Interviewer: The target is a Dopa 4,5-dioxygenase family protein from Bacteriovoracales: MNITVLDYHVHLYYDENSIEFAKDLAHRCKEKFPIEIWHFHEKFVGPHPMWSVQLSVQTADFGRVFEWITLNHKHLIVFTHPNTGDDLLDHTDHAIWLGKSLDLNIDIFKKA

The starting nanobody, numbered sequentially along the chain, is: EVQLVESGGGLVQAGGSLRLSCVASGIISASNYLAWYRQPPGNERDWVATIIAVFTYEADSVKGRFTVSRDNAKNTLYLQMNSLEPEDTATYYCWDNRRHIWGQGTLVTVSS

This is the structural model for those sequences.
């Protein structure tokens, strides 16, 4: 089976005390790399058990971007996955965690 | 090639209602992760609502007033907007999180 990775989604997790650091990190990343920064949520959305922002990273840039994030995320938990079209696998078997792992609400993908 | 086309915008008095539609060519049933964003005049795009499979999430500013839904048979995403306020004036865009594509937008103007 050919699995195509369209890009990578990097989710920065934060709370009310760390959201400003997350914003600064995301914007510094965008200054260095051609990523997309989506909405900085201040509520739980989708599978995410914390407030979060999605960064979208093209496959060609992923190695450099992920290296930079790994060295700069400090205290943030970071959840990264490829975007393959299989949401369940991307949020389980394909998950990459920085800091520590969290329990995602993956049941939302089982009801599709 | 995937395209998203929004429609249903217009001029409405405060307190009124509108239903926006977003028709996707050939892929809405394959993408479980769709959203509505809006761009008020002179401001950046801002998140409105997300639907993942059957689960919905709304920005606090629209919760209880806006409802996102979809009809997979028609490849259509909907945004039912009730109790409209002048602050809801914006161009509304639908968004496919898997492919990171936008529609052309549909303008909603809410008069006081």

Designer: All structures and binding outcomes here are computational predictions, and none has been measured.

Interviewer: The first mutant is Y57→G/E58→Q/A59→G/R98→K. What do the original residues touch?

Designer: In CDR2, Y57 rests on the target's V45 and G46, E58 makes a backbone hydrogen bond to K43, and A59 grazes K43. In CDR3, R98 lies against L6 and G85, with a backbone hydrogen bond to N83. The mutant ranks far worse and has no reliable pose. Glycines remove packing and may loosen CDR2, but no single mutation can be blamed.

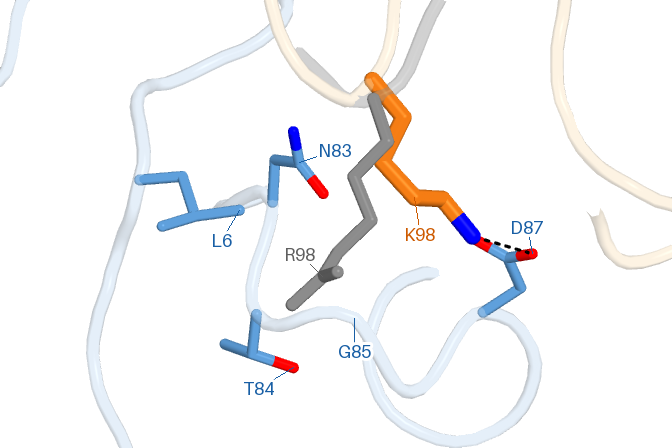
R98→K near the target's L6, N83 and G85, with the old side chain gray, the new one orange and target residues blue. In every panel, a dashed line is a polar contact in that particular model; some don't hold up in repeat predictions, and the text doesn't count them.

Interviewer: What about N97→S/R98→I, both in CDR3?

Designer: N97 hydrogen-bonds to the target's Q54, and R98 sits by L6, N83 and G85. Predicted binding is greatly impaired, with no dependable placement. Serine may be too short to reach Q54, or branched isoleucine may fit poorly.

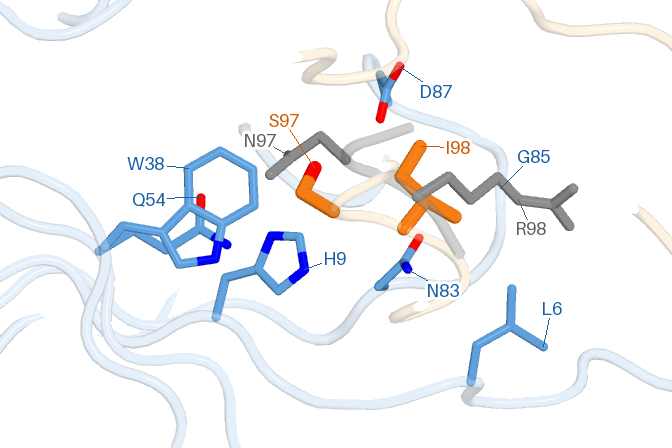
N97→S/R98→I with the target's L6, Q54, N83 and G85.

Interviewer: And F55→G/Y57→D in CDR2?

Designer: F55 leans on the target's I108 and K111, and Y57 covers V45 and G46. The modelled interface deteriorates sharply and the binder shifts. G55 has no lasting contact, while D57 hydrogen-bonds to the target's H41 and touches K43. Some new packing appears elsewhere, but the binder's E58 and D60 lose their hydrogen bond and salt bridge to K43. The two rings probably help hold the loop on this nonpolar surface.

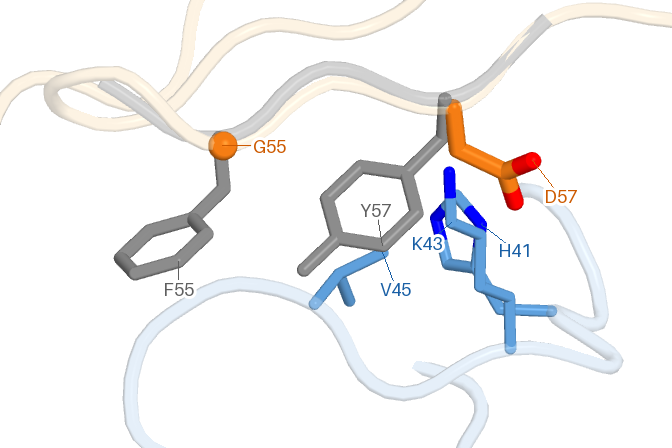
F55→G/Y57→D near the target's H41, K43 and V45, with the old binder laid onto the new pose.

Interviewer: How does N32→R/F55→Y/E58→Y/H100→K fare?

Designer: N32 in CDR1 brushes the target's D87 and A112, F55 meets I108 and K111, and E58 bonds to K43. H100 in CDR3 hydrogen-bonds to D7, H9 and S56. This mutant comes out far behind in the prediction, without a trustworthy pose. Flexible lysine may not reproduce the histidine ring's bonds, though that mutation isn't isolated.

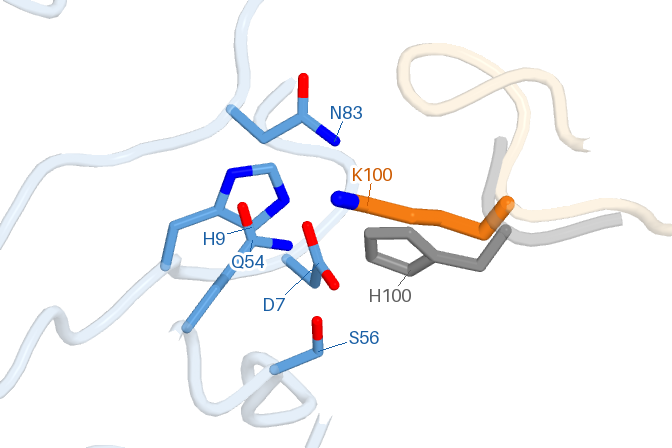
H100→K among the target's D7, H9 and S56, with the mutant laid onto the earlier pose.

Interviewer: What does Y57→W do alone?

Designer: The tyrosine lies over the target's V45 and G46. The mutant ranks about the same, so the starting design stays. Tryptophan covers the same residues, suggesting that either flat ring will serve.

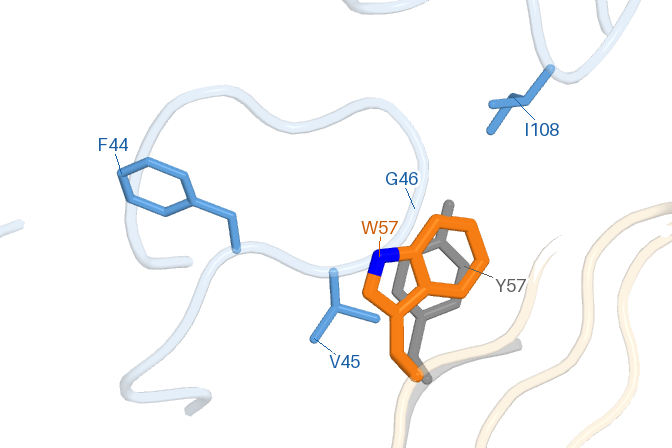
Y57→W beside the target's V45 and G46.

Interviewer: Next is I52→W/F55→Y, in CDR2.

Designer: I52 nestles against the target's I108 and F109, with F55 beside I108 and K111. The mutant is expected to be a much weaker binder, and its placement is uncertain. F55→Y adds only a hydroxyl, so crowding by the bulky tryptophan is the likelier cause.

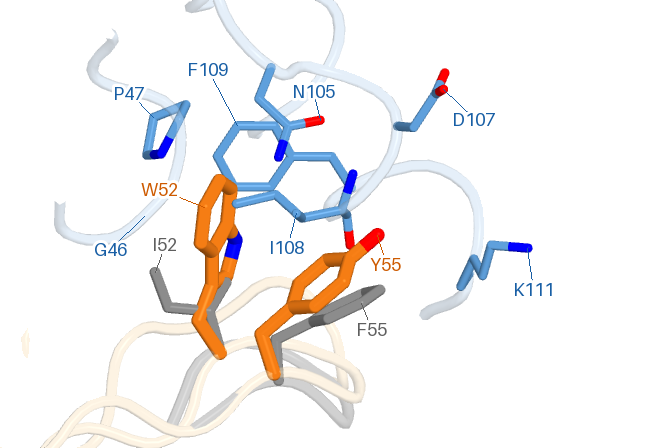
I52→W/F55→Y near the target's I108, F109 and K111, with the mutant laid onto the earlier pose.

Interviewer: What happens with Y57→N/R98→H?

Designer: Y57 covers the target's V45 and G46, while R98 meets L6, N83 and G85. The pair ranks far worse, and no convincing complex emerges. Small, polar asparagine probably replaces the ring poorly, but the histidine's share can't be separated here.

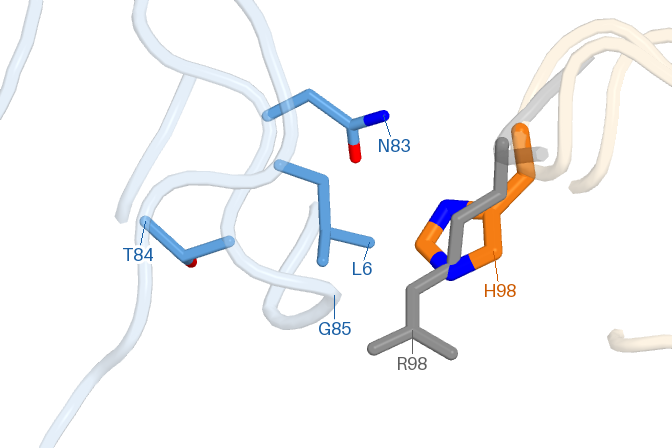
R98→H with the target's L6, N83, T84 and G85.

Interviewer: Suppose we combine F55→Y/Y57→W.

Designer: The original rings touch the target's I108 and K111, and V45 and G46, respectively. Predicted binding is essentially unchanged, and neither mutation is kept. Y55 holds I108 but loses K111, while W57 adds I108 to its contacts. With Y55 tolerated here, W52 looks more responsible for the I52→W/F55→Y result.

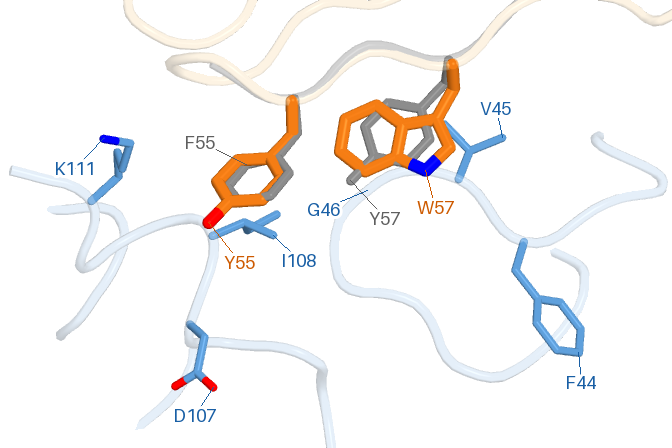
F55→Y/Y57→W near the target's V45, G46, I108 and K111.

Interviewer: And A59→I/R98→P?

Designer: A59 only skims the target's K43, whereas R98 packs against L6 and G85 and bonds through its backbone to N83. The mutant falls far behind in the prediction, with no reliable pose. Proline restricts the backbone and lacks an amide hydrogen, which could disrupt that bond, although I59 may contribute too.

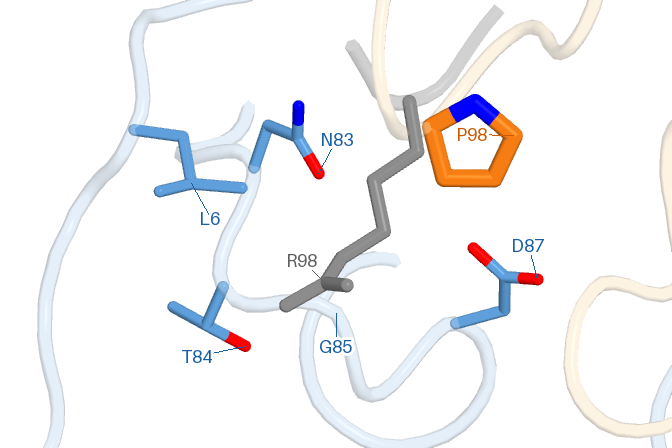
R98→P near the target's L6, N83 and G85.

Interviewer: What about R98→D by itself?

Designer: It replaces the arginine by the target's L6, N83 and G85. That alone is predicted to impair binding severely, leaving the pose undefined. Short, negative aspartate probably offers L6 little packing and may be repelled by the target's nearby D87.

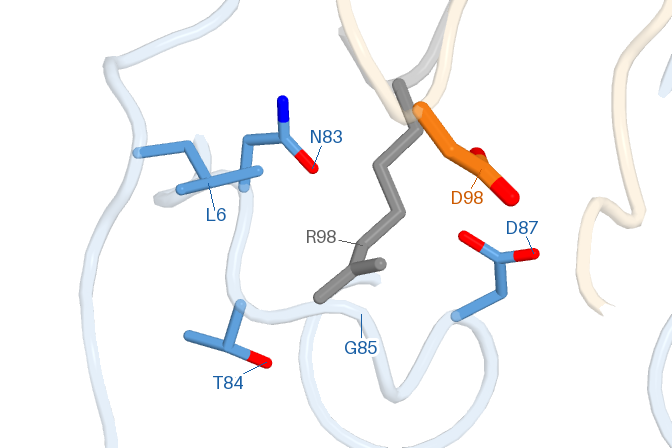
R98→D near the target's L6, N83, G85 and D87, with the mutant laid onto the earlier pose.

Interviewer: How about its CDR3 neighbor, with R99→Y?

Designer: R99 has no consistent contact with the target. The modelled interface improves, and this becomes the best design so far. Y99 settles against the target's L6, so the gain plausibly comes from covering a hydrophobic side chain with a ring.

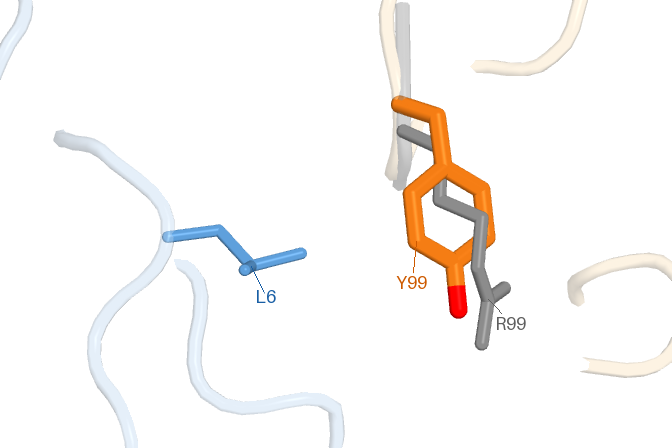
R99→Y beside the target's L6.

Interviewer: Building on that, what does I52→L/Y57→W/E58→Y/H100→N do?

Designer: In this design, I52 touches the target's I108, Y57 covers V45 and G46, and E58 bonds to K43. H100 hydrogen-bonds to D7, H9 and S56 and packs against H9 and W38. The mutant comes out level in the prediction and isn't adopted. CDR2 keeps its contacts, with L52 also reaching the target's F109 and W57 bonding to the F44 backbone. N100 still touches W38 but trades the histidine's hydrogen bonds for one to E36. Gains and losses may cancel.

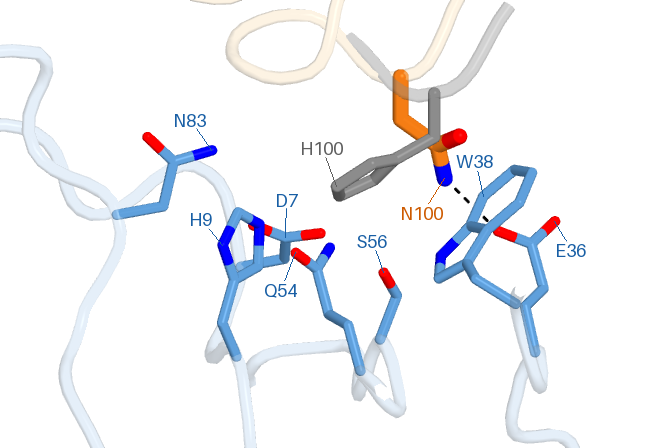
H100→N among the target's D7, H9, E36, W38 and S56.

Interviewer: And E58→Y without the others?

Designer: E58 hydrogen-bonds to the target's K43 through its backbone. The ranking hardly moves, so glutamate stays. Y58 makes the same bond, which likely explains why the side chain matters little.

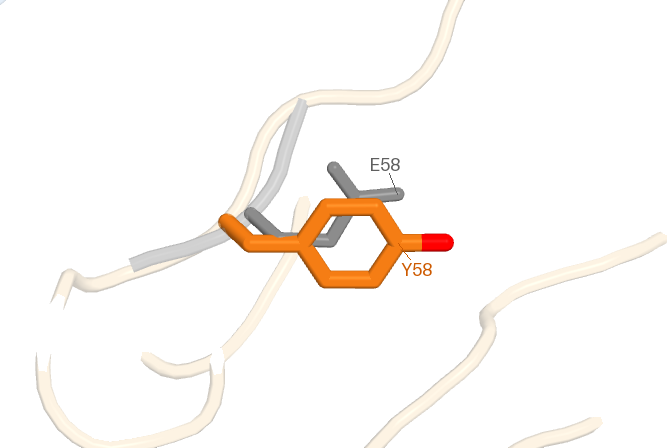
E58→Y, with no target residue close enough to be drawn.

Interviewer: What does R98→H do in the design carrying Y99?

Designer: Here R98 packs against the target's L6 and G85 and hydrogen-bonds to N83 and the T84 backbone. Expected binding is about equal, and arginine is retained. H98 gives up T84 and G85 but keeps L6 and the bonds to N83, which may be the important part. That points toward N57 as the problem in Y57→N/R98→H, although that mutant also lacked Y99.

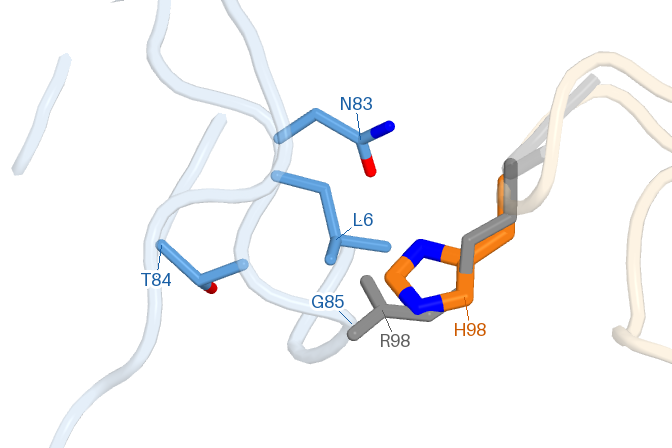
R98→H beside the target's L6, N83, T84 and G85.

Interviewer: Next comes S29→I/Y33→E/F55→Y/E58→Y.

Designer: In CDR1, S29 makes no lasting contact and Y33 just brushes the target's V45. F55 rests on I108, and E58 bonds to K43. The mutant ranks better and becomes the best design so far, with all four mutations carried forward. I29 and E33 don't engage the target, while Y55 and Y58 repeat the old contacts, so the contacts don't explain the gain.

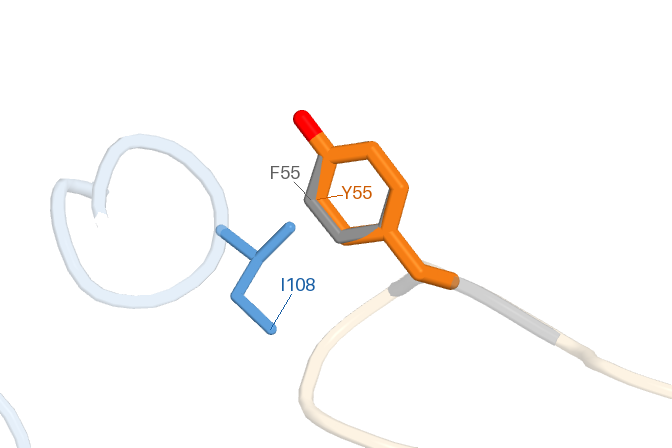
F55→Y next to the target's I108.

Interviewer: From there, what about T50→I/I52→V in CDR2?

Designer: T50 sits against the target's V45, and I52 against I108. The mutant is expected to be a weaker binder. I50 only grazes the target's H41, V52 hardly reaches I108 and F109, and the binder's H100 loses its bond to S56. Valine may be too short, or isoleucine may fit less well than threonine.

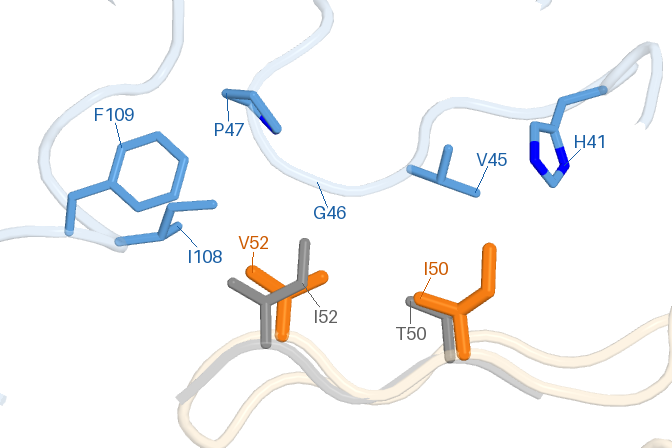
T50→I/I52→V near the target's H41, V45, I108 and F109.

Interviewer: And N32→R/L34→M in CDR1?

Designer: Neither residue is in steady contact with the target in this design. The pair comes out ahead in the prediction and joins the best design so far. R32 lightly touches the target's G85, and M34 makes no lasting contact. Meanwhile the binder's R98 gains packing against T84 and a bond to the N83 backbone. CDR1 may be helping to seat CDR3, but neither mutation can take the credit alone.

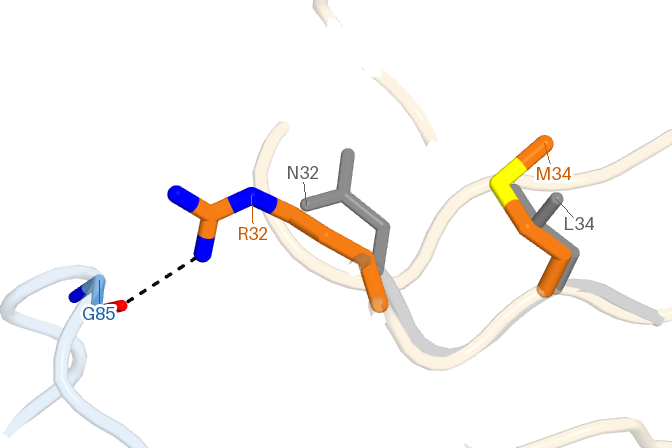
N32→R/L34→M with the target's G85.

Interviewer: What follows from Y57→T/W95→R/N97→L/R98→Y?

Designer: Y57 covers the target's V45 and G46. In CDR3, W95 packs against W38, N97 bonds to Q54, and R98 engages L6 and N83 through G85. The modelled interface deteriorates badly. T57 touches K43 and V45 but leaves G46. R95 stays on W38 and forms a salt bridge with E36, while L97 moves to W38 and cannot bond to Q54. Y98 keeps the packing and its backbone bond but loses the other hydrogen bonds. The binder's H100 also lets go of S56, and W102 of W38. The new contacts apparently can't make up for the lost rings and polar bonds.

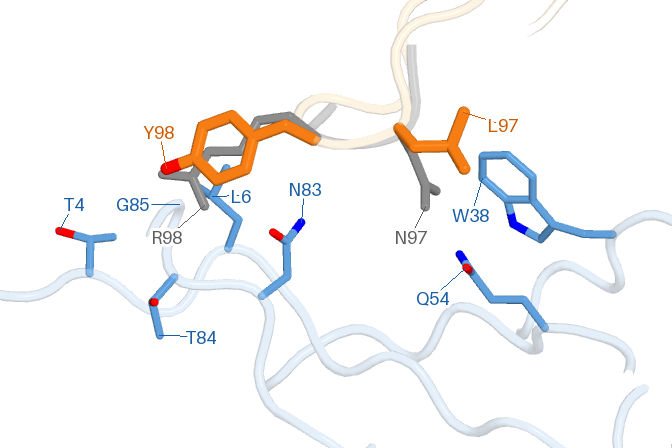
N97→L/R98→Y near the target's L6, W38, Q54 and N83.

Interviewer: And I52→K/Y55→D/Y57→F/Y99→R?

Designer: I52 meets the target's I108 and F109, Y55 meets I108, Y57 covers V45 and G46, and Y99 rests on L6. The mutant ranks far worse, with no credible pose. It puts charges against a hydrophobic helix and undoes the helpful R99→Y, both likelier causes than the conservative Y57→F.

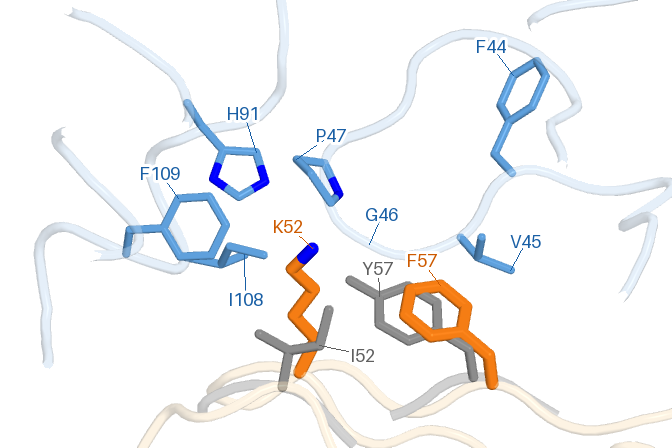
I52→K/Y57→F near the target's V45, G46, I108 and F109.

Interviewer: Which design is best overall?

Designer: The one carrying S29→I/N32→R/Y33→E/L34→M/F55→Y/E58→Y/R99→Y. It ranks far better than the start and has a confidently predicted interface. Its sequence is: EVQLVESGGGLVQAGGSLRLSCVASGIIIASREMAWYRQPPGNERDWVATIIAVYTYYADSVKGRFTVSRDNAKNTLYLQMNSLEPEDTATYYCWDNRYHIWGQGTLVTVSS

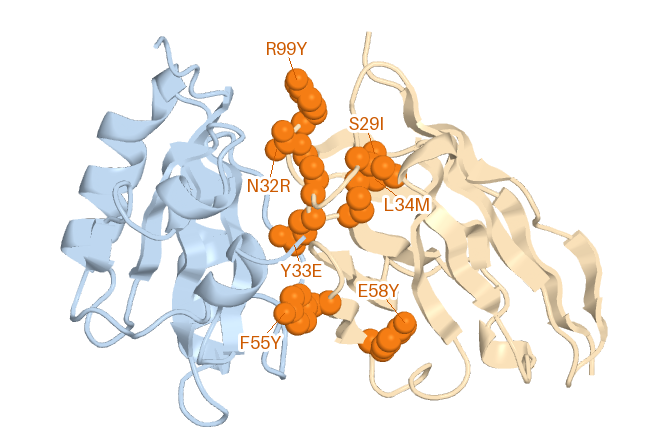
The final complex, with the target pale blue, the binder pale orange and side chains that differ from the start as orange spheres.

Interviewer: So what does this target want from a binder?

Designer: In CDR2, the predictions favor nonpolar packing: isoleucine or perhaps leucine at 52 against the target's I108 and F109, phenylalanine or tyrosine at 55 against I108, and tyrosine or tryptophan at 57 over V45 and G46. The binder's T50 also touches V45, while position 58 works through its backbone and accepts glutamate or tyrosine.

In CDR3, they favor arginine or histidine at 98, bonding to the target's N83, and tyrosine at 99, covering L6. The best design keeps W95 on the target's W38, N97 bonded to Q54, and H100 bonded to D7, H9 and S56, though none was changed alone. Its framework contributes too, with W47 on the target's H39, H41, K43 and V45, W102 on W38, and D60 in a salt bridge with K43. The CDR1 mutations accompany predicted gains despite little direct contact.

The clearest thing to avoid is aspartate at 98. On the evidence of combined mutations, the predictions also disfavor proline there, tryptophan or lysine at 52, and small or charged replacements for the rings at 55 and 57.